# Interface swaps in a minibinder against a ParE-like toxin domain

The target was a bacterial ParE-like toxin domain-containing protein.

Target sequence: MKSRTVSPFWELFEELPSKIQVLASKAYRLWRVNPASKGLRFKRVCDSEPIYSVRIGREYRALGLLEGDTIYWYFIGNHDDYERELKKL

Starting minibinder: MSEKQREFLEKYKKFLEEHPEFEGKEFDPELLKEHFKPMVAFLKEVGENSEDPEESSKAFRVLDQVITYKVRGKLPWQ

Co-folded model of the target and the binder:
Amino acid sequence: MKSRTVSPFWELFEELPSKIQVLASKAYRLWRVNPASKGLRFKRVCDSEPIYSVRIGREYRALGLLEGDTIYWYFIGNHDDYERELKKL
Amino acid sequence: MSEKQREFLEKYKKFLEEHPEFEGKEFDPELLKEHFKPMVAFLKEVGENSEDPEESSKAFRVLDQVITYKVRGKLPWQ
Repeated sequence: MKSRTVSPFWELFEELPSKIQVLASKAYRLWRVNPASKGLRFKRVCDSEPIYSVRIGREYRALGLLEGDTIYWYFIGNHDDYERELKKL
Repeated sequence: MSEKQREFLEKYKKFLEEHPEFEGKEFDPELLKEHFKPMVAFLKEVGENSEDPEESSKAFRVLDQVITYKVRGKLPWQ
């Protein structure tokens, strides 16, 4: 599975604490090697659209849209921001 | 021009013939929904396979806009 990161993700990423930016980069590298890693909790979170979630540290999540053979990471945020983003689905 | 390049150009021309609504027009959400998958497929193929770095870069920039519109319902400057 290929991946790309799109502009909305980078906008959110740049506002994160640097410690979380490091954790996000680590989670991305692990996902590329083994997306089935238990710590990532990589799973589909929307029935109508192929949108997937991964865990970044204890309190952060990222969202990606799967299209074709490529996932497009478009969101990263803490628990509250993540729950609000899910409600838009 | 390579065989892969010729095949891509033929598919792209055919895509535009079937979807003239994309030539010089503002984004229409219903048109984007209807054509999202083939548009993403062509843009990704151009970005990954073009021998011209500027063409590849442009394709990925447009792909970014298409995905952003899909997930946000509007372009970044809107």

All structures and changes in binding were computational predictions, not laboratory measurements.

## Helices 2 and 3 against the target strands

The first binder mutant, F36→S + R72→V, was predicted to bind more weakly than the starting design. In helix 2, F36 had rested against target L65 and E67, whereas serine made only a hydrogen bond to E67. In helix 3, valine kept the contact with target P8 but could not replace arginine's salt bridge to target E11. Either loss may have mattered. The starting design remained the parent sequence, the best so far, from which each mutant was made and against which it was judged.

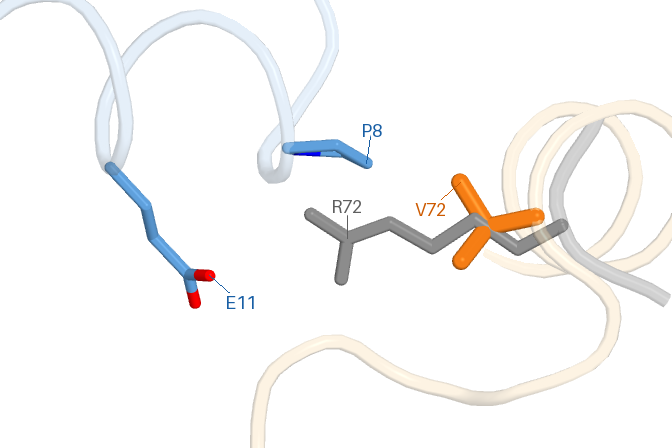
R72→V is shown with target P8 and E11, with the old side chain in gray, the new one in orange and target residues in blue. In every panel, a dashed line is a polar contact in that particular model; the description keeps to bonds found in a majority of the models.

K37→A + I67→N greatly reduced predicted binding. Binder K37 had lain against target E67, and binder I67 against target V6 and Y72. The mutant could not be placed reliably, so its contacts were unknown. Polar asparagine plausibly suited the V6 and Y72 surface poorly, although the shortened side chain at 37 may also have contributed.

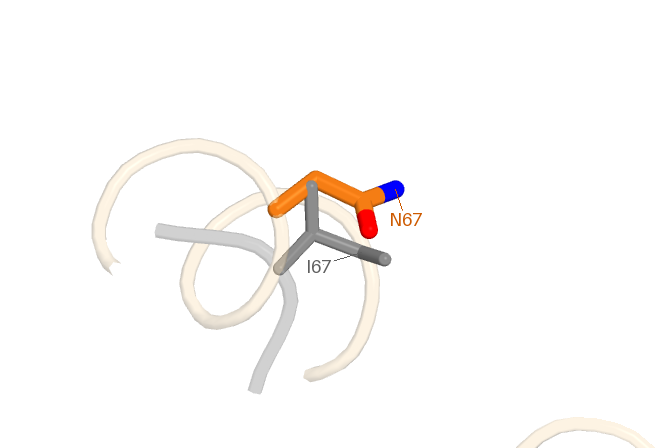
I67→N is shown with the parent binder overlaid on the mutant's pose and no target residue near enough to draw.

The mutant F36→H + T68→Y was predicted to bind far more weakly and had no dependable docking position. Histidine put a smaller, more polar ring where phenylalanine had covered target L65 and E67. Tyrosine added considerable bulk where threonine had met target P8. Poorer packing and crowding were both possible causes.

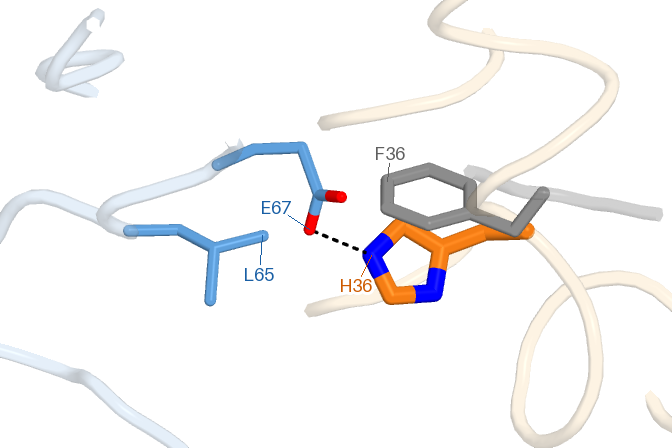
F36→H is shown beside target L65 and E67.

Predicted binding fell sharply with K44→D + L63→Y + K70→R. Binder K44 had formed a salt bridge with target D69 while sitting near the like charge of target K2. Binder L63 had touched target Y72, and binder K70 had paired with target E49. Aspartate may have been repelled by D69, or tyrosine may have been too large, but the modelled complex was too uncertain to tell.

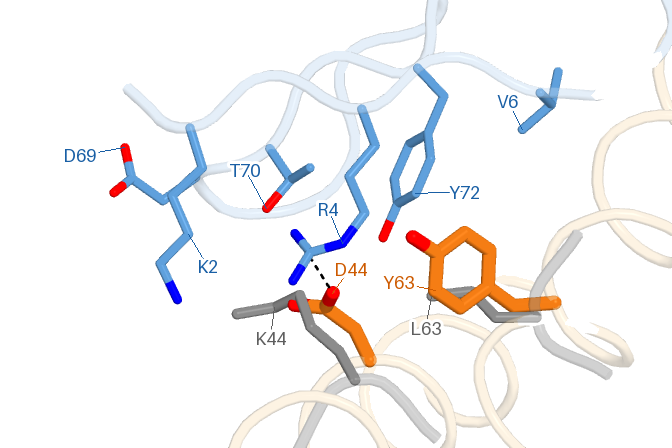
K44→D and L63→Y are shown with target K2, R4, V6, D69, T70 and Y72.

For K44→M + V71→F + R72→L, predicted binding was much reduced, and no clear binding mode emerged. The swaps at 44 and 72 removed the charges that had paired with target D69 and E11. Binder V71 had nestled against target L65 and Y74, where a phenyl ring may not have fitted.

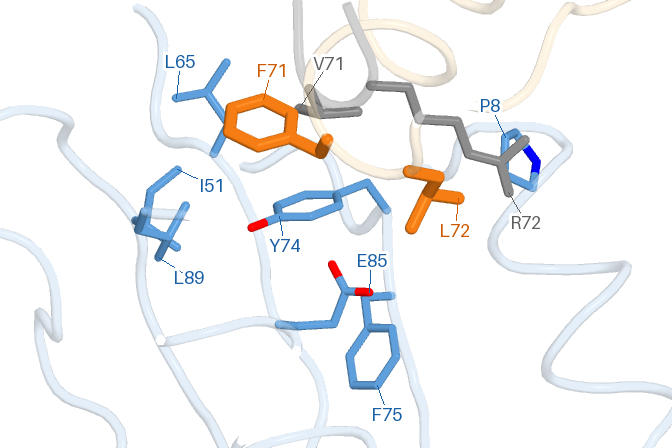
V71→F and R72→L are shown among target residues including P8, L65, Y74 and E85.

## Contacts around the target's N-terminal segment and E67

D64→Q + I67→R + R72→Y was predicted to bind far more weakly, with its placement unresolved. Binder D64 had contacted target V6 and S7 and hydrogen-bonded to both the backbone and side chain of S7, an arrangement that the longer, neutral glutamine might not reproduce. Arginine at 67 brought a charge to a position that had faced target V6 and Y72, and tyrosine at 72 gave up the salt bridge to target E11.

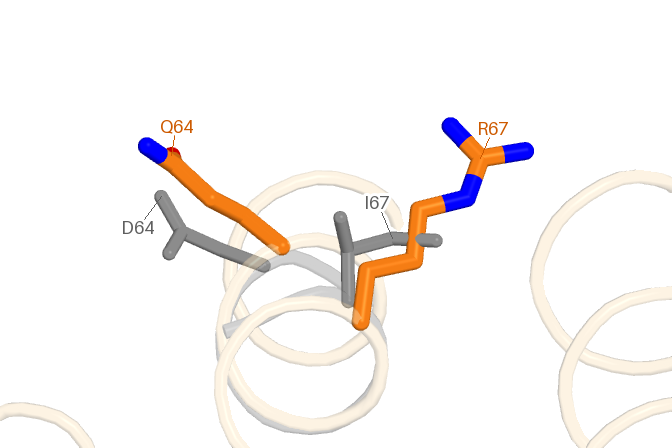
D64→Q and I67→R are shown with the parent binder overlaid on the mutant's pose and no target residue within drawing distance.

A large drop in predicted binding followed F60→D + D64→I. Binder F60 had lain against target R4, and aspartate offered a complementary charge but little packing surface. Isoleucine at 64 had no polar side-chain atoms to bond with target S7. Both were plausible costs, though the mutant's structure was too doubtful to confirm either.

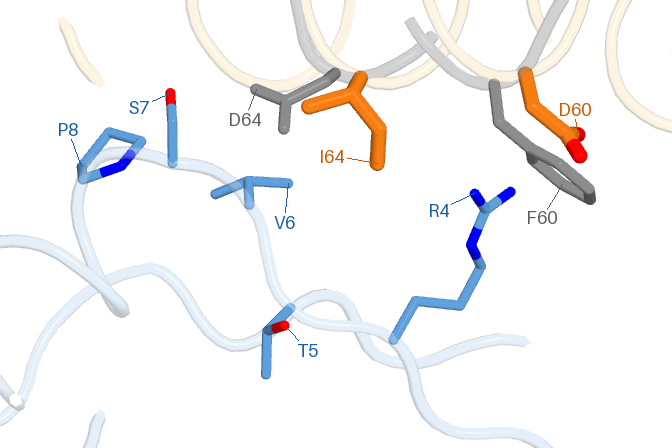
D64→I and F60→D are shown along target R4, T5, V6, S7 and P8.

K44→I + F60→H + K70→M strongly reduced predicted binding and left the binder's position uncertain. Replacing both lysines removed the partners of target D69 and E49, while histidine offered target R4 a smaller ring. The individual effects could not be separated.

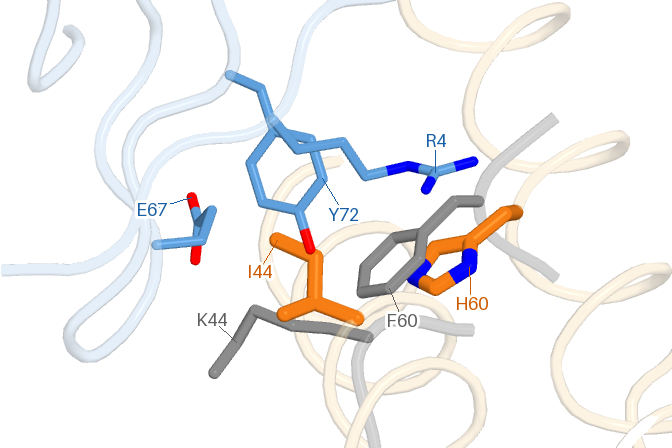
K44→I and F60→H are shown with target R4, E67 and Y72, with the parent binder overlaid on the mutant's pose.

The mutant E48→W + T68→L was predicted to bind more weakly. Binder E48 had formed a salt bridge with target K2, whereas tryptophan only grazed target S3. Leucine at 68 reached target V6 as well as P8. Elsewhere, binder D64 and R72 gained salt bridges to target R4 and E85 but lost their packing against target S7 and P8, respectively. Binder I67 reached target L65, and binder K44 was no longer close to target K2. These mixed changes did not clearly explain the decline, although the lost salt bridge was a candidate.

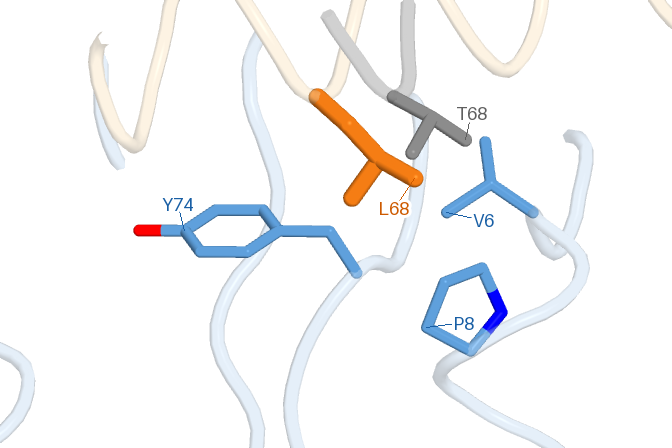
T68→L is shown with target V6, P8 and Y74.

With V40→N + K44→I + R72→F, predicted binding was greatly reduced, and no trustworthy complex was obtained. Asparagine replaced the small nonpolar side chain that had leaned on target E67. The other swaps removed the charges facing target D69 and E11, and added hydrophobicity apparently did not compensate.

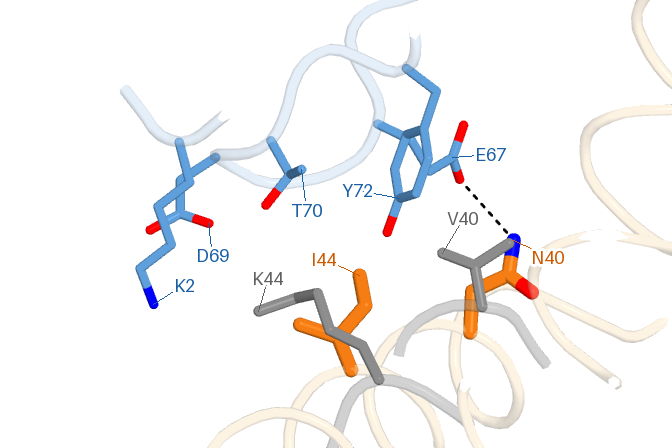
K44→I and V40→N are shown with target K2, E67, D69, T70 and Y72.

V40→N + F60→Q + L63→V was also predicted to bind much more weakly. These binder positions had packed against target E67, R4 and Y72, respectively. Making the first two polar and shortening the third probably eroded the packing surface, but the new contacts could not be established. The starting design was still the parent sequence.

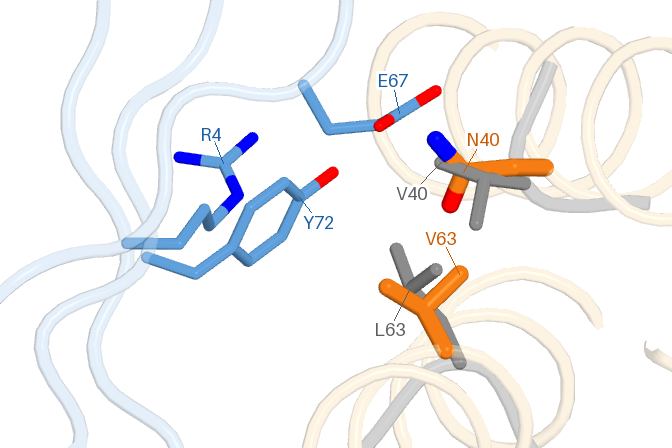
V40→N and L63→V are shown with target R4, E67 and Y72.

## Binder positions 72 and 44 along the target's T70–F75 strand

P29→S + R72→Y was predicted to bind more tightly. Binder position 29, in helix 2, made no consistent target contact before or after. At binder position 72, tyrosine gave up the salt bridge to target E11 but kept the contact with P8, packed against target Y74 and hydrogen-bonded to its backbone. Binder K44 also gained a hydrogen bond to target T70.

A ring bearing a hydroxyl can both pack and hydrogen-bond, which may explain the gain, although an indirect effect of P29→S was not excluded. The same tyrosine had fared badly alongside D64→Q + I67→R, suggesting that those swaps had outweighed any benefit. Both S29 and Y72 were carried into the new parent sequence.

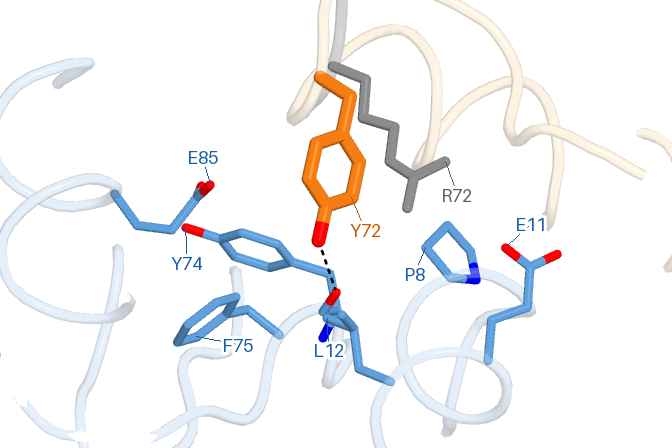
R72→Y is shown with target P8, E11, L12, Y74, F75 and E85.

K14→L + K44→E + S56→A greatly improved predicted binding. Binder positions 14, in helix 1, and 56, in helix 3, had no lasting contact with the target in either form. Glutamate at 44 lost the salt bridge to target D69 but removed the like-charge pairing with target K2, and it hydrogen-bonded to target Y72 as well as T70. Meanwhile, binder Y72 exchanged its bond to the target Y74 backbone for packing and a hydrogen bond with target E85.

Charge reversal at 44 did not guarantee a gain, since the earlier mutant containing K44→D had done poorly. Glutamate's extra reach may have mattered, or aspartate's companion swaps may have masked a benefit. Leucine and alanine also favor helices and could have steadied the binder, so no single swap could be credited. All three entered the parent sequence.

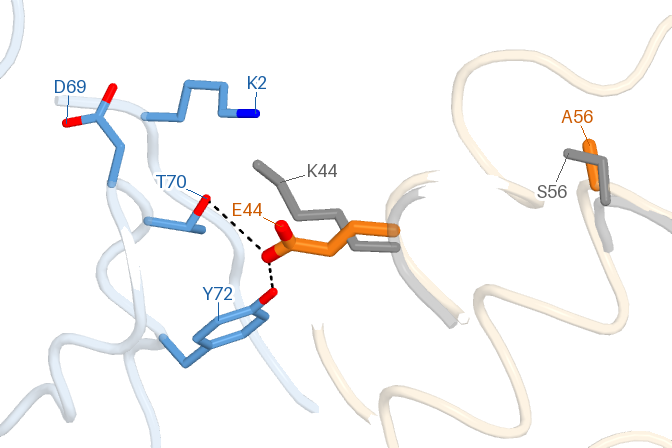
K44→E and S56→A are shown with target K2, D69, T70 and Y72.

## The helix 2 and helix 3 faces, from target K2 to E85

F36→K + D64→M was predicted to bind far more weakly than this parent sequence. Lysine could in principle pair with target E67, but it replaced the ring that had also covered target L65. Methionine lacked the carboxylate suited to bonding with target S7. The binder's location became uncertain, so neither explanation could be checked.

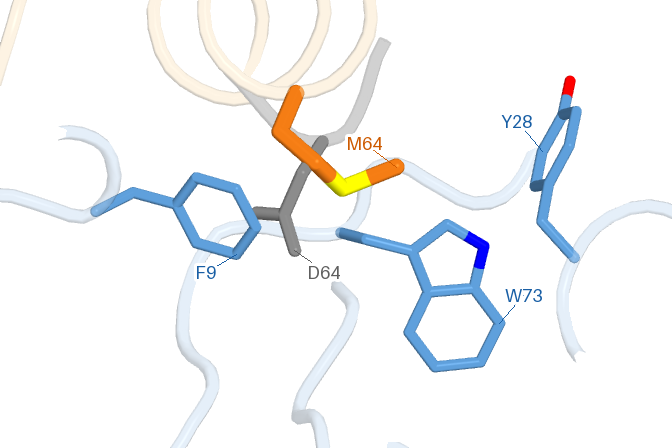
D64→M is shown with target F9, Y28 and W73, with the parent binder overlaid on the mutant's pose.

Predicted binding dropped steeply with E44→P + I67→L, and no reliable arrangement was found. Proline could not make glutamate's hydrogen bonds to target T70 and Y72, and it may have distorted helix 2. Leucine preserved hydrophobicity opposite target V6 and Y72 but changed the branching, at a cost that could not be judged separately.

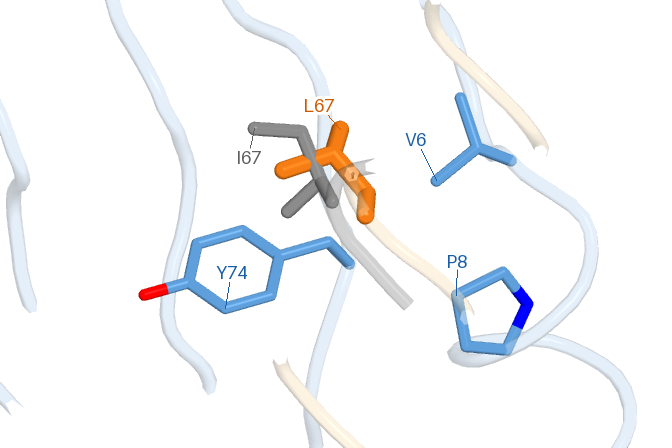
I67→L is shown with target V6, P8 and Y74, with the parent binder overlaid on the mutant's pose.

E44→I + Y72→R reduced predicted binding. Isoleucine merely brushed target R4 and Y72, in place of hydrogen bonds to target T70 and Y72. The restored arginine formed a salt bridge with target E85 but lacked tyrosine's packing against target P8, Y74 and E85. The new charge pair apparently did not offset the combined losses.

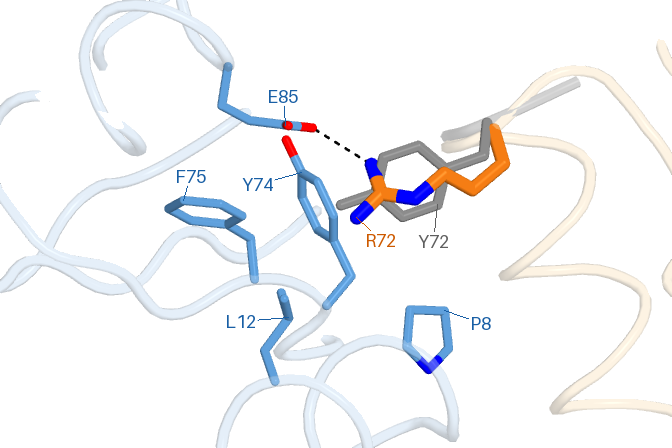
Binder Y72→R is shown with target P8, L12, Y74, F75 and E85.

The mutant I67→V + V71→W was predicted to bind much more weakly and could not be docked with confidence. Both positions stayed hydrophobic, but the side chain facing target V6 and Y72 shrank, while that facing target L65 and Y74 grew substantially. This suggested that size and shape mattered along this part of helix 3.

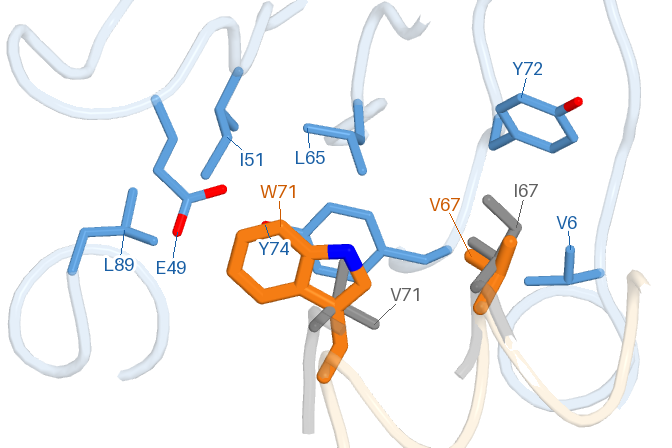
V71→W and I67→V are shown among target residues including V6, L65, Y72 and Y74.

Q5→E + L32→I + F60→E caused a large reduction in predicted binding. Binder positions 5, in helix 1, and 32, in helix 2, made no persistent target contact before or after. Glutamate at 60 replaced ring packing against target R4 with a salt bridge, and binder L63 also reached R4. However, binder E44 lost its bond to target T70, binder D64 lost its packing against target S7, and binder Y72 switched its hydrogen bond from target E85 to the Y74 backbone. An aromatic face may suit R4 better than an opposite charge, though the other swaps could have disturbed the binder's fold.

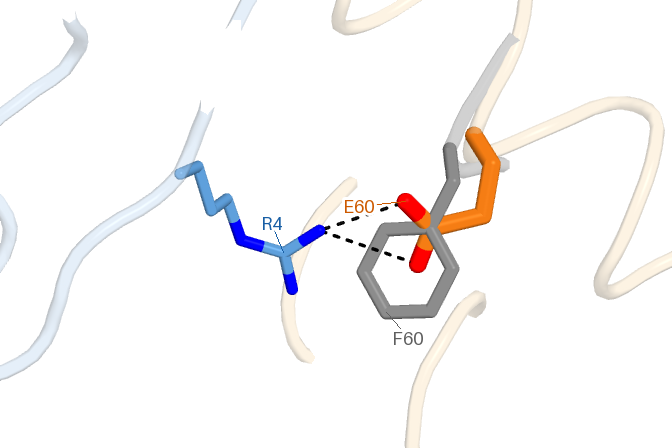
F60→E is shown beside target R4.

With F36→Y + E48→M, the binder was predicted to bind far more weakly. Tyrosine still touched target E67 and added a hydrogen bond to it, but no longer covered target L65. Methionine made only glancing contact with target K2, where glutamate had formed a salt bridge. Binder K37 also lost a salt bridge to target E67, and binder E44 its bond to target T70. As with serine at 36, a hydrogen bond to E67 seemed insufficient to repay the accompanying losses.

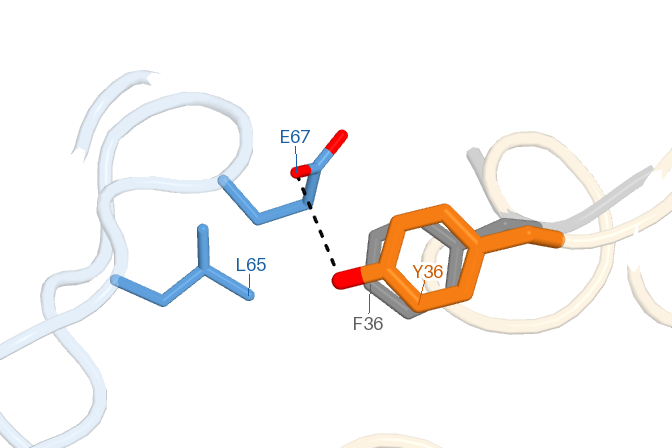
F36→Y is shown with target L65 and E67.

## The whole interface

The best design carried K14→L + P29→S + K44→E + S56→A + R72→Y and was predicted to bind far more tightly than the starting design.

Final sequence: MSEKQREFLEKYKLFLEEHPEFEGKEFDSELLKEHFKPMVAFLEEVGENSEDPEEASKAFRVLDQVITYKVYGKLPWQ

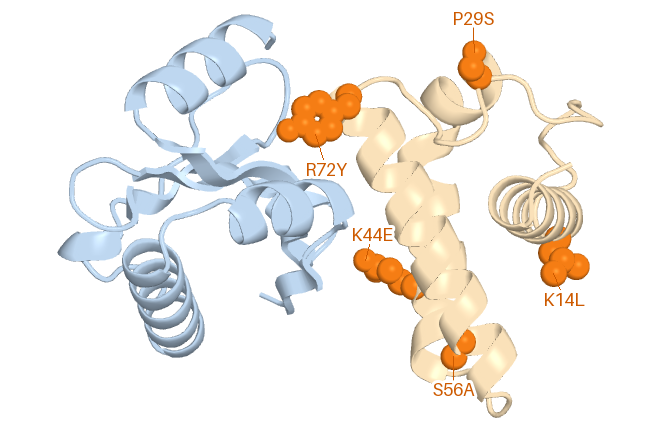
The final complex is shown with the target in pale blue, the binder in pale orange and side chains that differ from the start as orange spheres.

Because every mutant combined swaps, the preferences at individual positions were inferences. The predictions favored a closely fitted nonpolar face on helices 2 and 3. This meant phenylalanine at binder 36 against target L65 and E67, and at binder 60 against target R4. It also meant aliphatic side chains of the original sizes: V40 against target E67, L63 against target Y72, I67 against target V6 and Y72, and V71 against target L65 and Y74. A compact T68 met target P8.

Around that face, the predictions favored glutamate at binder 44 to bond with target T70 and Y72, aspartate at 64 to bond with target S7, and tyrosine at 72 to cover target P8, Y74 and E85. Binder K37, E48 and K70 supplied opposite charges for target E67, K2 and E49, respectively.

They disfavored mutants that made the packing positions polar or charged, put large rings at 63, 68 or 71, placed proline at 44, or replaced the acidic side chains at 44, 48 and 64 with nonpolar ones. An added hydrogen bond or salt bridge was not enough to improve predicted binding when established packing was lost with it.